# Mutating a minibinder against a MarR family regulator

A glutamate stands out among the largely nonpolar helices at this site on the target, a bacterial MarR family transcriptional regulator. A loop of the starting design, a 64-residue minibinder, hydrogen bonds to it, while the binder's three helices cover the surrounding surface. All structures and effects described here are computed predictions, and real binding may differ.

Target sequence: MKSHLMLSRKILAEAAKIGLTAGQPKVLDFLRVHEEADQKTIASYCEIEQATAGSILLRMEKAGLIVRRQHEGNRRSLFVSLTDKGKEAARQTELIFRQAEEPVAAVLTEEEQEMLKELLIKVNNAISDHTS

Starting binder: SSSESAEEAIREAREFVKFLVKKYGKEIVREIGEIGIEFYKFYGPSSKLYPIGIVLLSFVEEQN

Co-folded model of the target and the binder:
């Protein structure tokens, strides 16, 4: 079993082969699934500071991976979405992540993995019932 | 009750992590959990390792 630091370095090395830098893979994956979001939402999802998110998005825009548009009637927010180049980078990022996580997941049996997922759901549901 | 249900869910999760620690060793279970959390940092919640990491790290340090 390799440490989480070695896995992180491996992911970053593979992302660099397709021209991505740190922080960009998570933003690409988020936008692949959610299609569009403002910077505040992206920063919150990625758990990074606003200034860091702004720097990442600026570099992605310069690389042609995203576009930013103001929605009609919403002057306070720019909404970020993927270009066609960005969608391809997101697809390649998903493959990189899947290849990186499969050997680690395979240490556990499929049944053990499924049980852990079910247990997380049970705990989350029970916590949600408490807050109601 | 909701409180009893939450306690049961948490206890079930704790016992399953205890089983995994017995089967694989504390260090291996901790490593898988840490990788799951770090993978979220780089990939996000779609990772199959993310839910695994959350449950494992929540309970692994309680084990000896």
């Amino acid at each position: 079993m390799k440490s989480h630091l070695m896995l992180s370095r491996k992911i970053l090395a593979e992302a660099a082969k397709i021209g991505l830098t740190a922080g960009q893979p998570k933003v690409l994956d988020f936008l692949r699934v959610h299609e569009e979001a403002d910077q505040k939402t992206i920063a919150s999802y990625c758990e990074i500071e606003q200034a860091t998110a702004g720097s990442i998005l600026l570099r992605m825009e310069k690389a042609g991976l995203i576009v930013r548009r103001q929605h009609e009637g919403n002057r306070r927010s720019l909404f970020v979405s993927l270009t066609d180049k960005g969608k391809e980078a997101a697809r390649q990022t998903e493959l990189i992540f899947r290849q990186a996580e499969e050997p680690v997941a395979a240490v556990l049996t499929e049944e053990e993995q499924e049980m852990l997922k079910e247990l997380l759901i049970k705990v989350n549901n029970a916590i949600s019932d408490h807050t109601s | 009750s909701s409180s009893e249900s939450a306690e049961e869910a948490i206890r079930e999760a704790r016992e399953f992590v205890k089983f995994l620690v017995k089967k694989y060793g504390k260090e291996i279970v901790r490593e898988i959990g840490e990788i799951g959390i770090e993978f979220y940092k780089f990939y996000g919640p779609s990772s199959k390792l993310y839910p695994i990491g959350i449950v494992l790290l929540s309970f692994v340090e309680e084990q000896n």

Each candidate is made from the best design so far, called the reference, and compared with it. Residues belong to the binder unless marked as the target's.

1. Lys23Thr + Ile28Leu + Leu49Gly alters a lysine paired with target Glu112, an isoleucine grazing target Met1 and Val107, and a leucine resting on target Glu101, Val104 and Ala105. The expectation is that binding stays about the same, so the starting design remains the reference. Thr23 loses the salt bridge, Leu28 stays peripheral, and Gly49 only brushes target Glu101. Gains elsewhere may compensate: Tyr43 and Ser46 hydrogen bond to target Asp29 and Tyr45 respectively, and Tyr50 meets target Leu120.

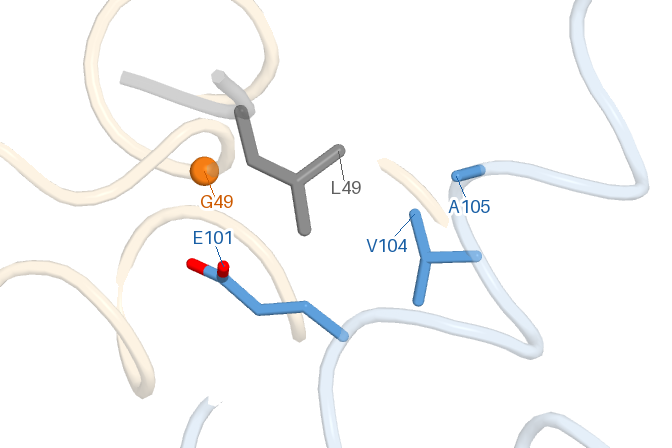
Leu49Gly, with the old side chain gray, the new residue orange, and target Glu101, Val104 and Ala105 blue. In every panel, a dashed line is a polar contact in that particular model; some don't hold up in repeat predictions, and the text doesn't count them.

2. In Ala13Ile + Phe42Val + Ser46Asn, the original alanine touches target Leu119 and the serine hydrogen bonds to target Asp29. Phe42 lies against target Leu12 and Phe97, its backbone bonded to that of target Lys26. The variant brings no predicted gain or loss and is set aside. Ile13 adds target Val123, Val42 touches target Ile11 and Leu12, and Asn46 keeps the hydrogen bond while reaching target Val33. Contacts lost by Ala6, Ile10 and Pro51 may offset the additions.

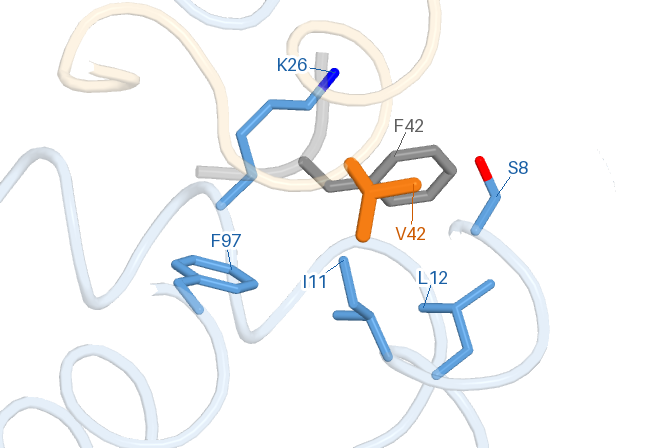
Phe42Val beside target Ile11, Leu12, Lys26 and Phe97.

3. Ile35Asn + Lys41Arg + Phe42Arg changes the second helix, where Ile35 covers target Val104, Lys41 skims target Lys26, and Phe42 meets target Leu12 and Phe97. Predicted binding deteriorates sharply versus the reference, which is retained. The binder cannot be placed reliably, so its new contacts are unknown. Polar and charged groups are costly to bury against nonpolar surface, a plausible cause, though no single mutation can be blamed.

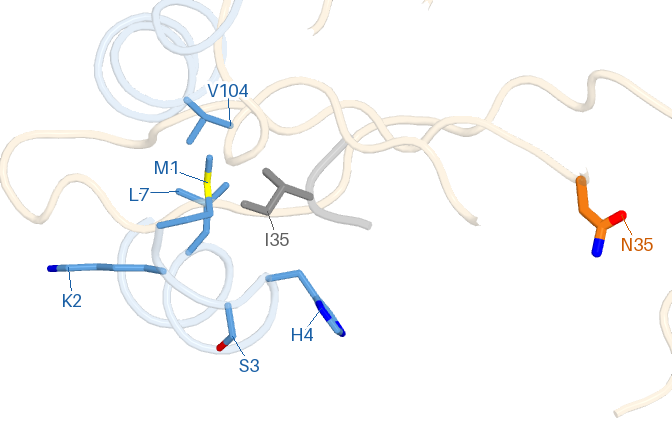
Ile35Asn, laid onto the earlier design's pose, near target His4, Leu7 and Val104.

4. Ala6Leu enlarges a first-helix residue that touches target Ala126. The prediction is that binding is essentially unchanged, and the mutation is not kept. Leu6 touches the same alanine, so its extra bulk apparently adds little. Ser46 gains a hydrogen bond to target Tyr45, while Ile10 leaves target Val123 and Lys48 loses its salt bridge to target Glu102.

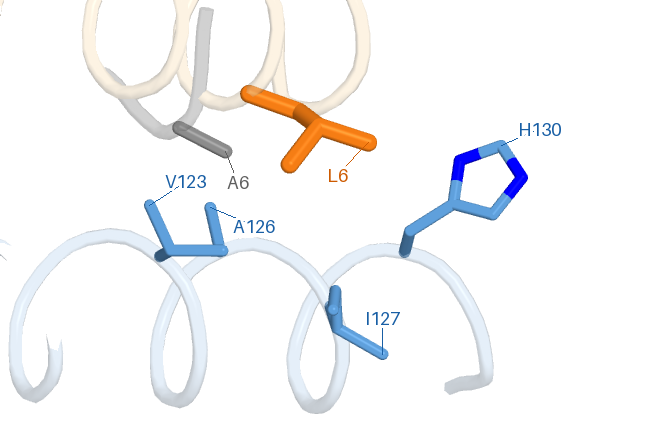
Ala6Leu beside target Val123, Ala126, Ile127 and His130.

5. Phe42Leu replaces the ring lying against target Leu12 and Phe97. This variant is predicted to bind better and becomes the reference. Leu42 keeps both partners and adds target Ser8, though the backbone bond to target Lys26 goes. Glu38 now hydrogen bonds to target Ser8, and Tyr43 to target Asp29. Leucine probably fits this nonpolar patch more comfortably than the ring, while retaining a reach that valine lacks.

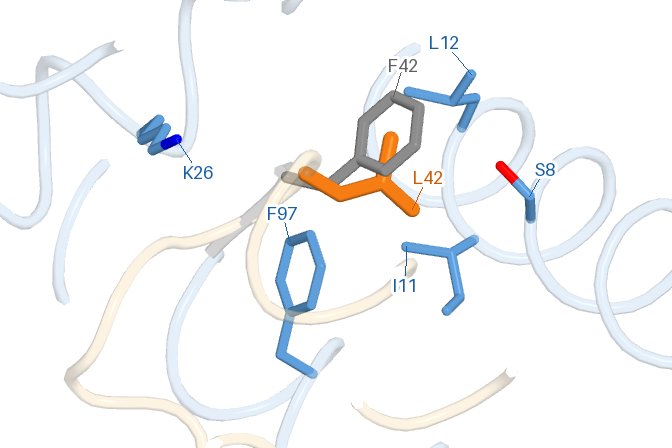
Phe42Leu among target Ser8, Leu12 and Phe97.

6. Ser2Val + Tyr43Trp + Leu49His involves all three helices. Ser2 grazes target Ala126; Tyr43 hydrogen bonds to target Asp29 and contacts target Thr93, Glu94 and Phe97; Leu49 covers target Glu101, Val104 and Ala105. Modelled binding deteriorates, and the reference stands. Val2 remains marginal, Trp43 reaches target Arg98 but loses the hydrogen bond, and His49 bonds to target Glu101 but leaves target Val104. Since glycine at position 49 is tolerated in candidate 1, the missing tyrosine hydroxyl is a reasonable suspect, though histidine may carry its own cost.

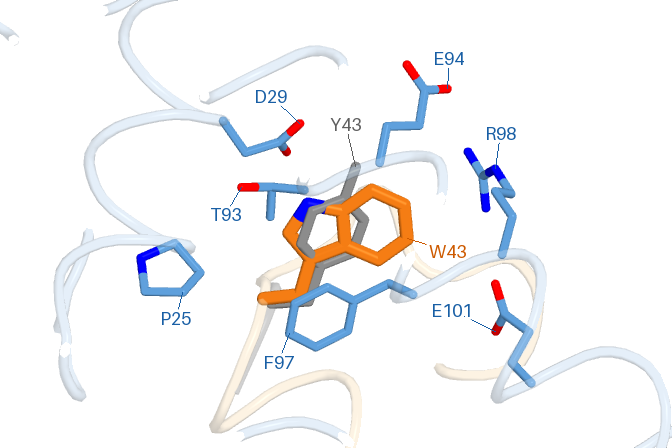
Tyr43Trp beside target Asp29, Glu94, Phe97 and Arg98.

7. Phe19Pro + Ser46Gln + Ser47Asp replaces a phenylalanine lightly touching target Glu112 and the loop serines that hydrogen bond to target Asp29 and Glu101. The expectation is that these mutations weaken binding, so they are discarded. Pro19 and Gln46 make no lasting contact, and Asp47 instead forms a backbone hydrogen bond with target Lys117. Loss of the serine bonds may be responsible, as may proline's tendency to disrupt a helix.

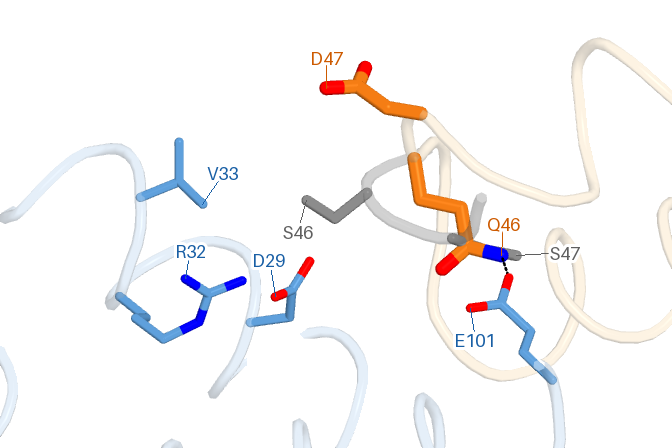
Ser46Gln + Ser47Asp near target Asp29, Arg32 and Glu101.

8. In Ser3Asn + Pro45Glu + Lys48Leu, the serine has no stable partner, while in the loop Pro45 leans on target Tyr45 and Lys48 makes a backbone hydrogen bond with target Glu101. The variant is one to keep: it is predicted to bind better and becomes the reference. Asn3 merely brushes target His130. Glu45 keeps the tyrosine contact and adds a backbone hydrogen bond there, while Leu48 retains its bond and lies across target Glu101, Glu102 and Ala105. A closer-fitting loop probably outweighs the hydrogen bond lost between Tyr40 and target Glu47.

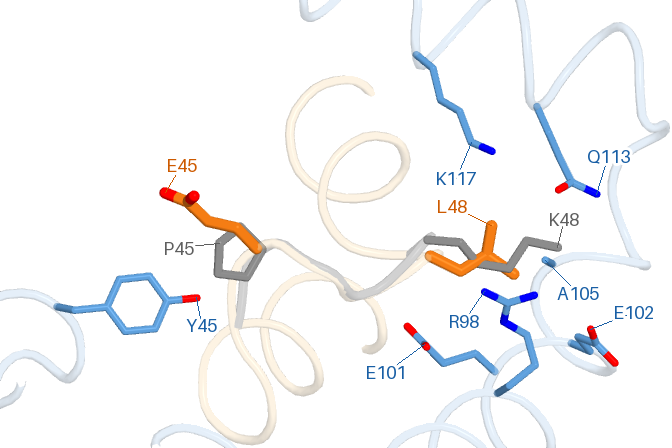
Pro45Glu + Lys48Leu with target Tyr45, Glu101, Glu102 and Ala105.

9. Ala9Val + Glu12Asp + Glu34Arg changes an alanine against target Lys122 and Val123, a glutamate that touches target Leu119 and pairs with target Lys122, and another beside target His4. Predicted binding holds steady versus the reference, which stays. Val9 keeps its partners, the shorter Asp12 loses the salt bridge, and Arg34 only skims target Met1. Glu4 takes over the pairing with target Lys122, perhaps masking the loss.

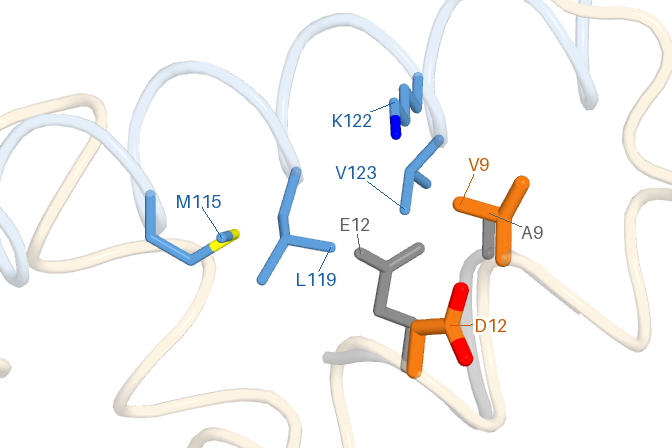
Ala9Val + Glu12Asp beside target Leu119, Lys122 and Val123.

10. Ala13Lys + Leu48Val + Leu56Met alters the alanine on target Leu119, the loop leucine spanning target Glu101, Glu102 and Ala105, and a third-helix leucine on target Leu116. The prediction is that binding weakens, and none is kept. Met56 preserves its contact, but Lys13 makes only glancing ones and Val48 retains just the backbone bond. Valine may be too short here, and lysine may suit the nonpolar surroundings of position 13 less well than alanine or isoleucine.

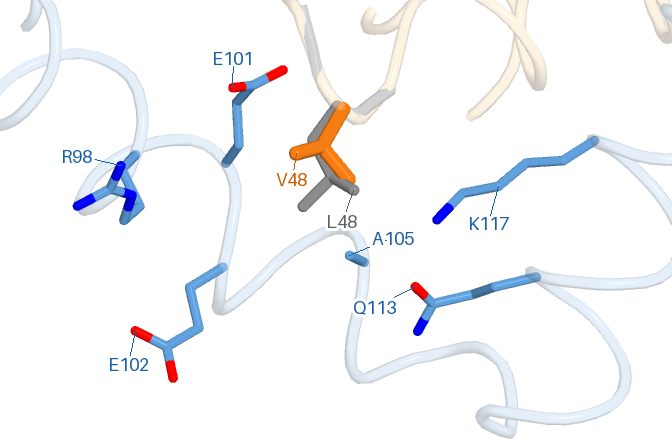
Leu48Val near target Glu101, Glu102 and Ala105.

11. Tyr43Lys + Gly44Met + Ser47Asn replaces the tyrosine linking target Asp29 with target Thr93, Glu94 and Phe97, a glycine grazing target Lys26 and Tyr45, and the serine bonded to target Glu101. The variant is dropped, with far worse predicted binding. Lys43 turns to target Lys26 and Tyr45, Met44 takes its place on target Phe97, and Asn47 has no steady partner. Ser46 also loses its bond to target Asp29. The loop appears to rearrange, and new hydrogen bonds from Glu45 seem insufficient compensation.

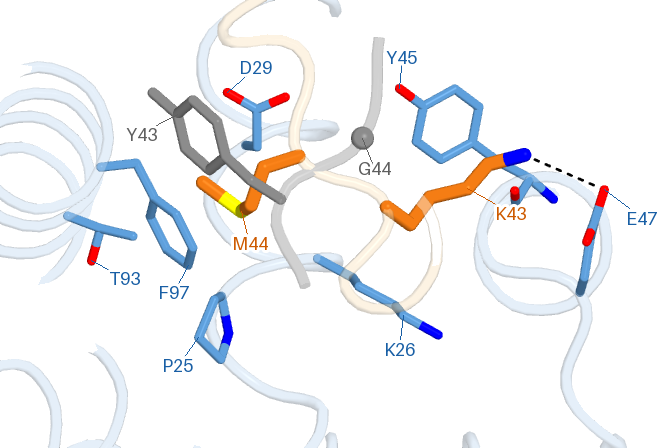
Tyr43Lys + Gly44Met among target Lys26, Asp29, Tyr45 and Phe97.

12. Ala6Leu returns on the current reference, where the alanine still touches target Ala126. Computed binding holds steady, and the reference is unchanged. Leu6 again finds no additional partner, which probably explains the result.

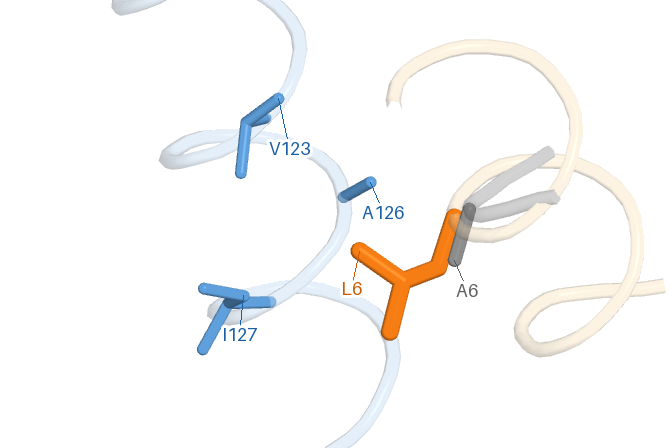
Ala6Leu with target Val123, Ala126 and Ile127.

13. Ser2Asn changes a residue near the amino terminus that has no lasting target contact. Binding is expected to stay about the same, so the serine remains. Asn2 just reaches target His130, and Leu48 slips from target Glu102. Position 2 seems too peripheral to matter much alone.

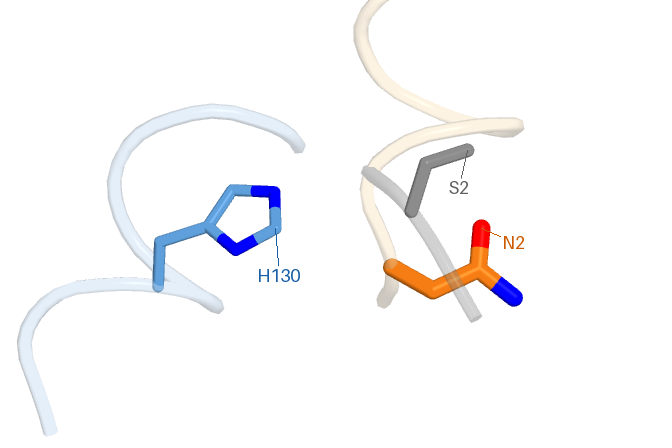
Ser2Asn near target His130, with the old binder laid onto the new pose.

14. Ser2Asn + Ala6Leu + Phe39Met changes the unengaged serine, the alanine on target Ala126, and a second-helix ring surrounded by target Leu7, Ile11, Phe97, Ala100 and Glu101. The variant is predicted to bind better and is kept as the reference. Asn2 stays free, Leu6 adds target Ile127, and Met39 holds the ring's partners except target Ala100. Ile52 also reaches target Lys117. The first two mutations are neutral singly, which suggests that flexible methionine lets the helices settle, but it is not tested alone and the mutations may cooperate.

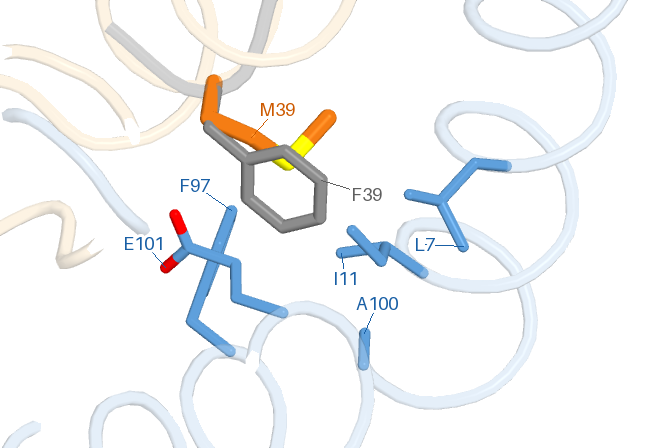
Phe39Met among target Leu7, Ile11, Phe97, Ala100 and Glu101.

15. Met39Phe + Glu45Pro + Leu48Lys restores three starting residues. It replaces the methionine against target Leu7, Ile11, Phe97 and Glu101, the glutamate on target Tyr45, and the leucine across target Glu101, Glu102 and Ala105. Predicted binding deteriorates greatly versus the reference, which stands. Phe39 regains target Ala100, and Lys48 forms a salt bridge with target Glu102 but no longer lies along either glutamate. Pro45, lacking an amide hydrogen, loses the backbone bond to target Tyr45. The result supports the replaced residues as a group, and suggests that a salt bridge need not repay lost fit.

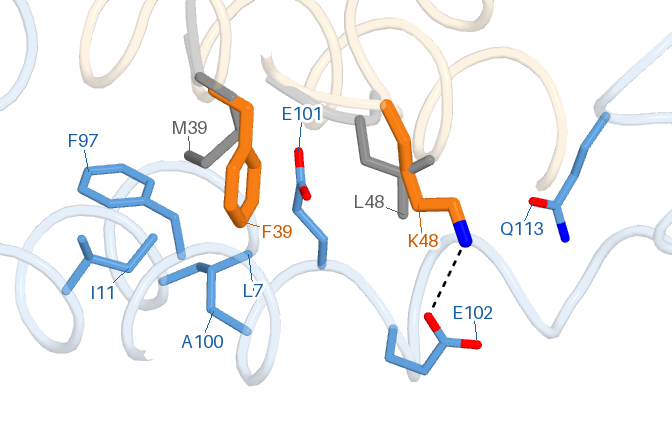
Met39Phe + Leu48Lys with target Leu7, Phe97, Glu101 and Glu102.

16. Lys41Glu reverses the charge of a second-helix residue that skims target Lys26. The prediction is that binding is little changed, and the mutation is not adopted. Glu41 touches that lysine just as lightly, so the opposite charges are probably too loosely associated to help.

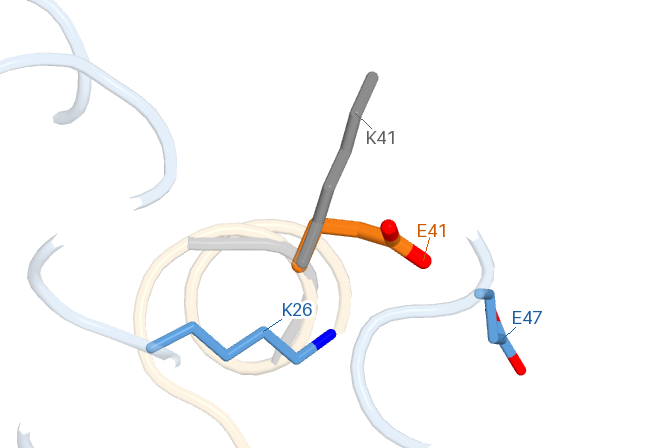
Lys41Glu near target Lys26 and Glu47.

The best design overall is candidate 14, which carries Ser2Asn + Ser3Asn + Ala6Leu + Phe39Met + Phe42Leu + Pro45Glu + Lys48Leu. It is predicted to bind far better than the start, with a confidently modelled interface.

Final binder: SNNESLEEAIREAREFVKFLVKKYGKEIVREIGEIGIEMYKLYGESSLLYPIGIVLLSFVEEQN

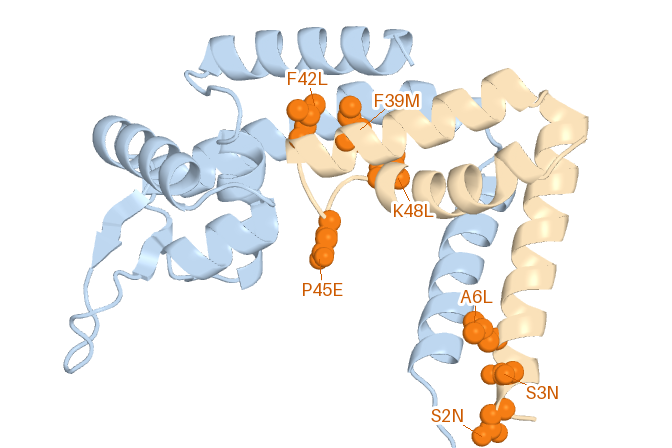
The final complex, with the target pale blue, the binder pale orange, and side chains that differ from the start as orange spheres.

For this target, the predictions favor broad nonpolar contact around a hydrogen-bonded loop. Phe16, Leu20, Ile52, Ile54, Val55 and Leu56 cover the target helix bearing Leu116 and Leu120, while Tyr24, Ile32 and Ile35 cover target Val104, Val107 and Leu108. The patch around target Leu7, Ile11, Leu12 and Phe97 favors medium-sized, nonaromatic hydrophobic side chains: leucine at position 42 and, less certainly, methionine at 39, accompanied by Leu6.

In and beside the loop, the favored arrangement uses the hydroxyls of Tyr43, Ser46 and Ser47 to bond with target Asp29 and Glu101, Glu45 for a backbone bond with target Tyr45, and Leu48 to reach target Ala105. Charge changes at positions 23, 34 and 41 appear to matter little. On the evidence of combined mutations, the predictions argue against polar or charged residues at 13, 35 and 42, proline in the first helix, valine or lysine at 48, and replacement of Tyr43 or Ser47.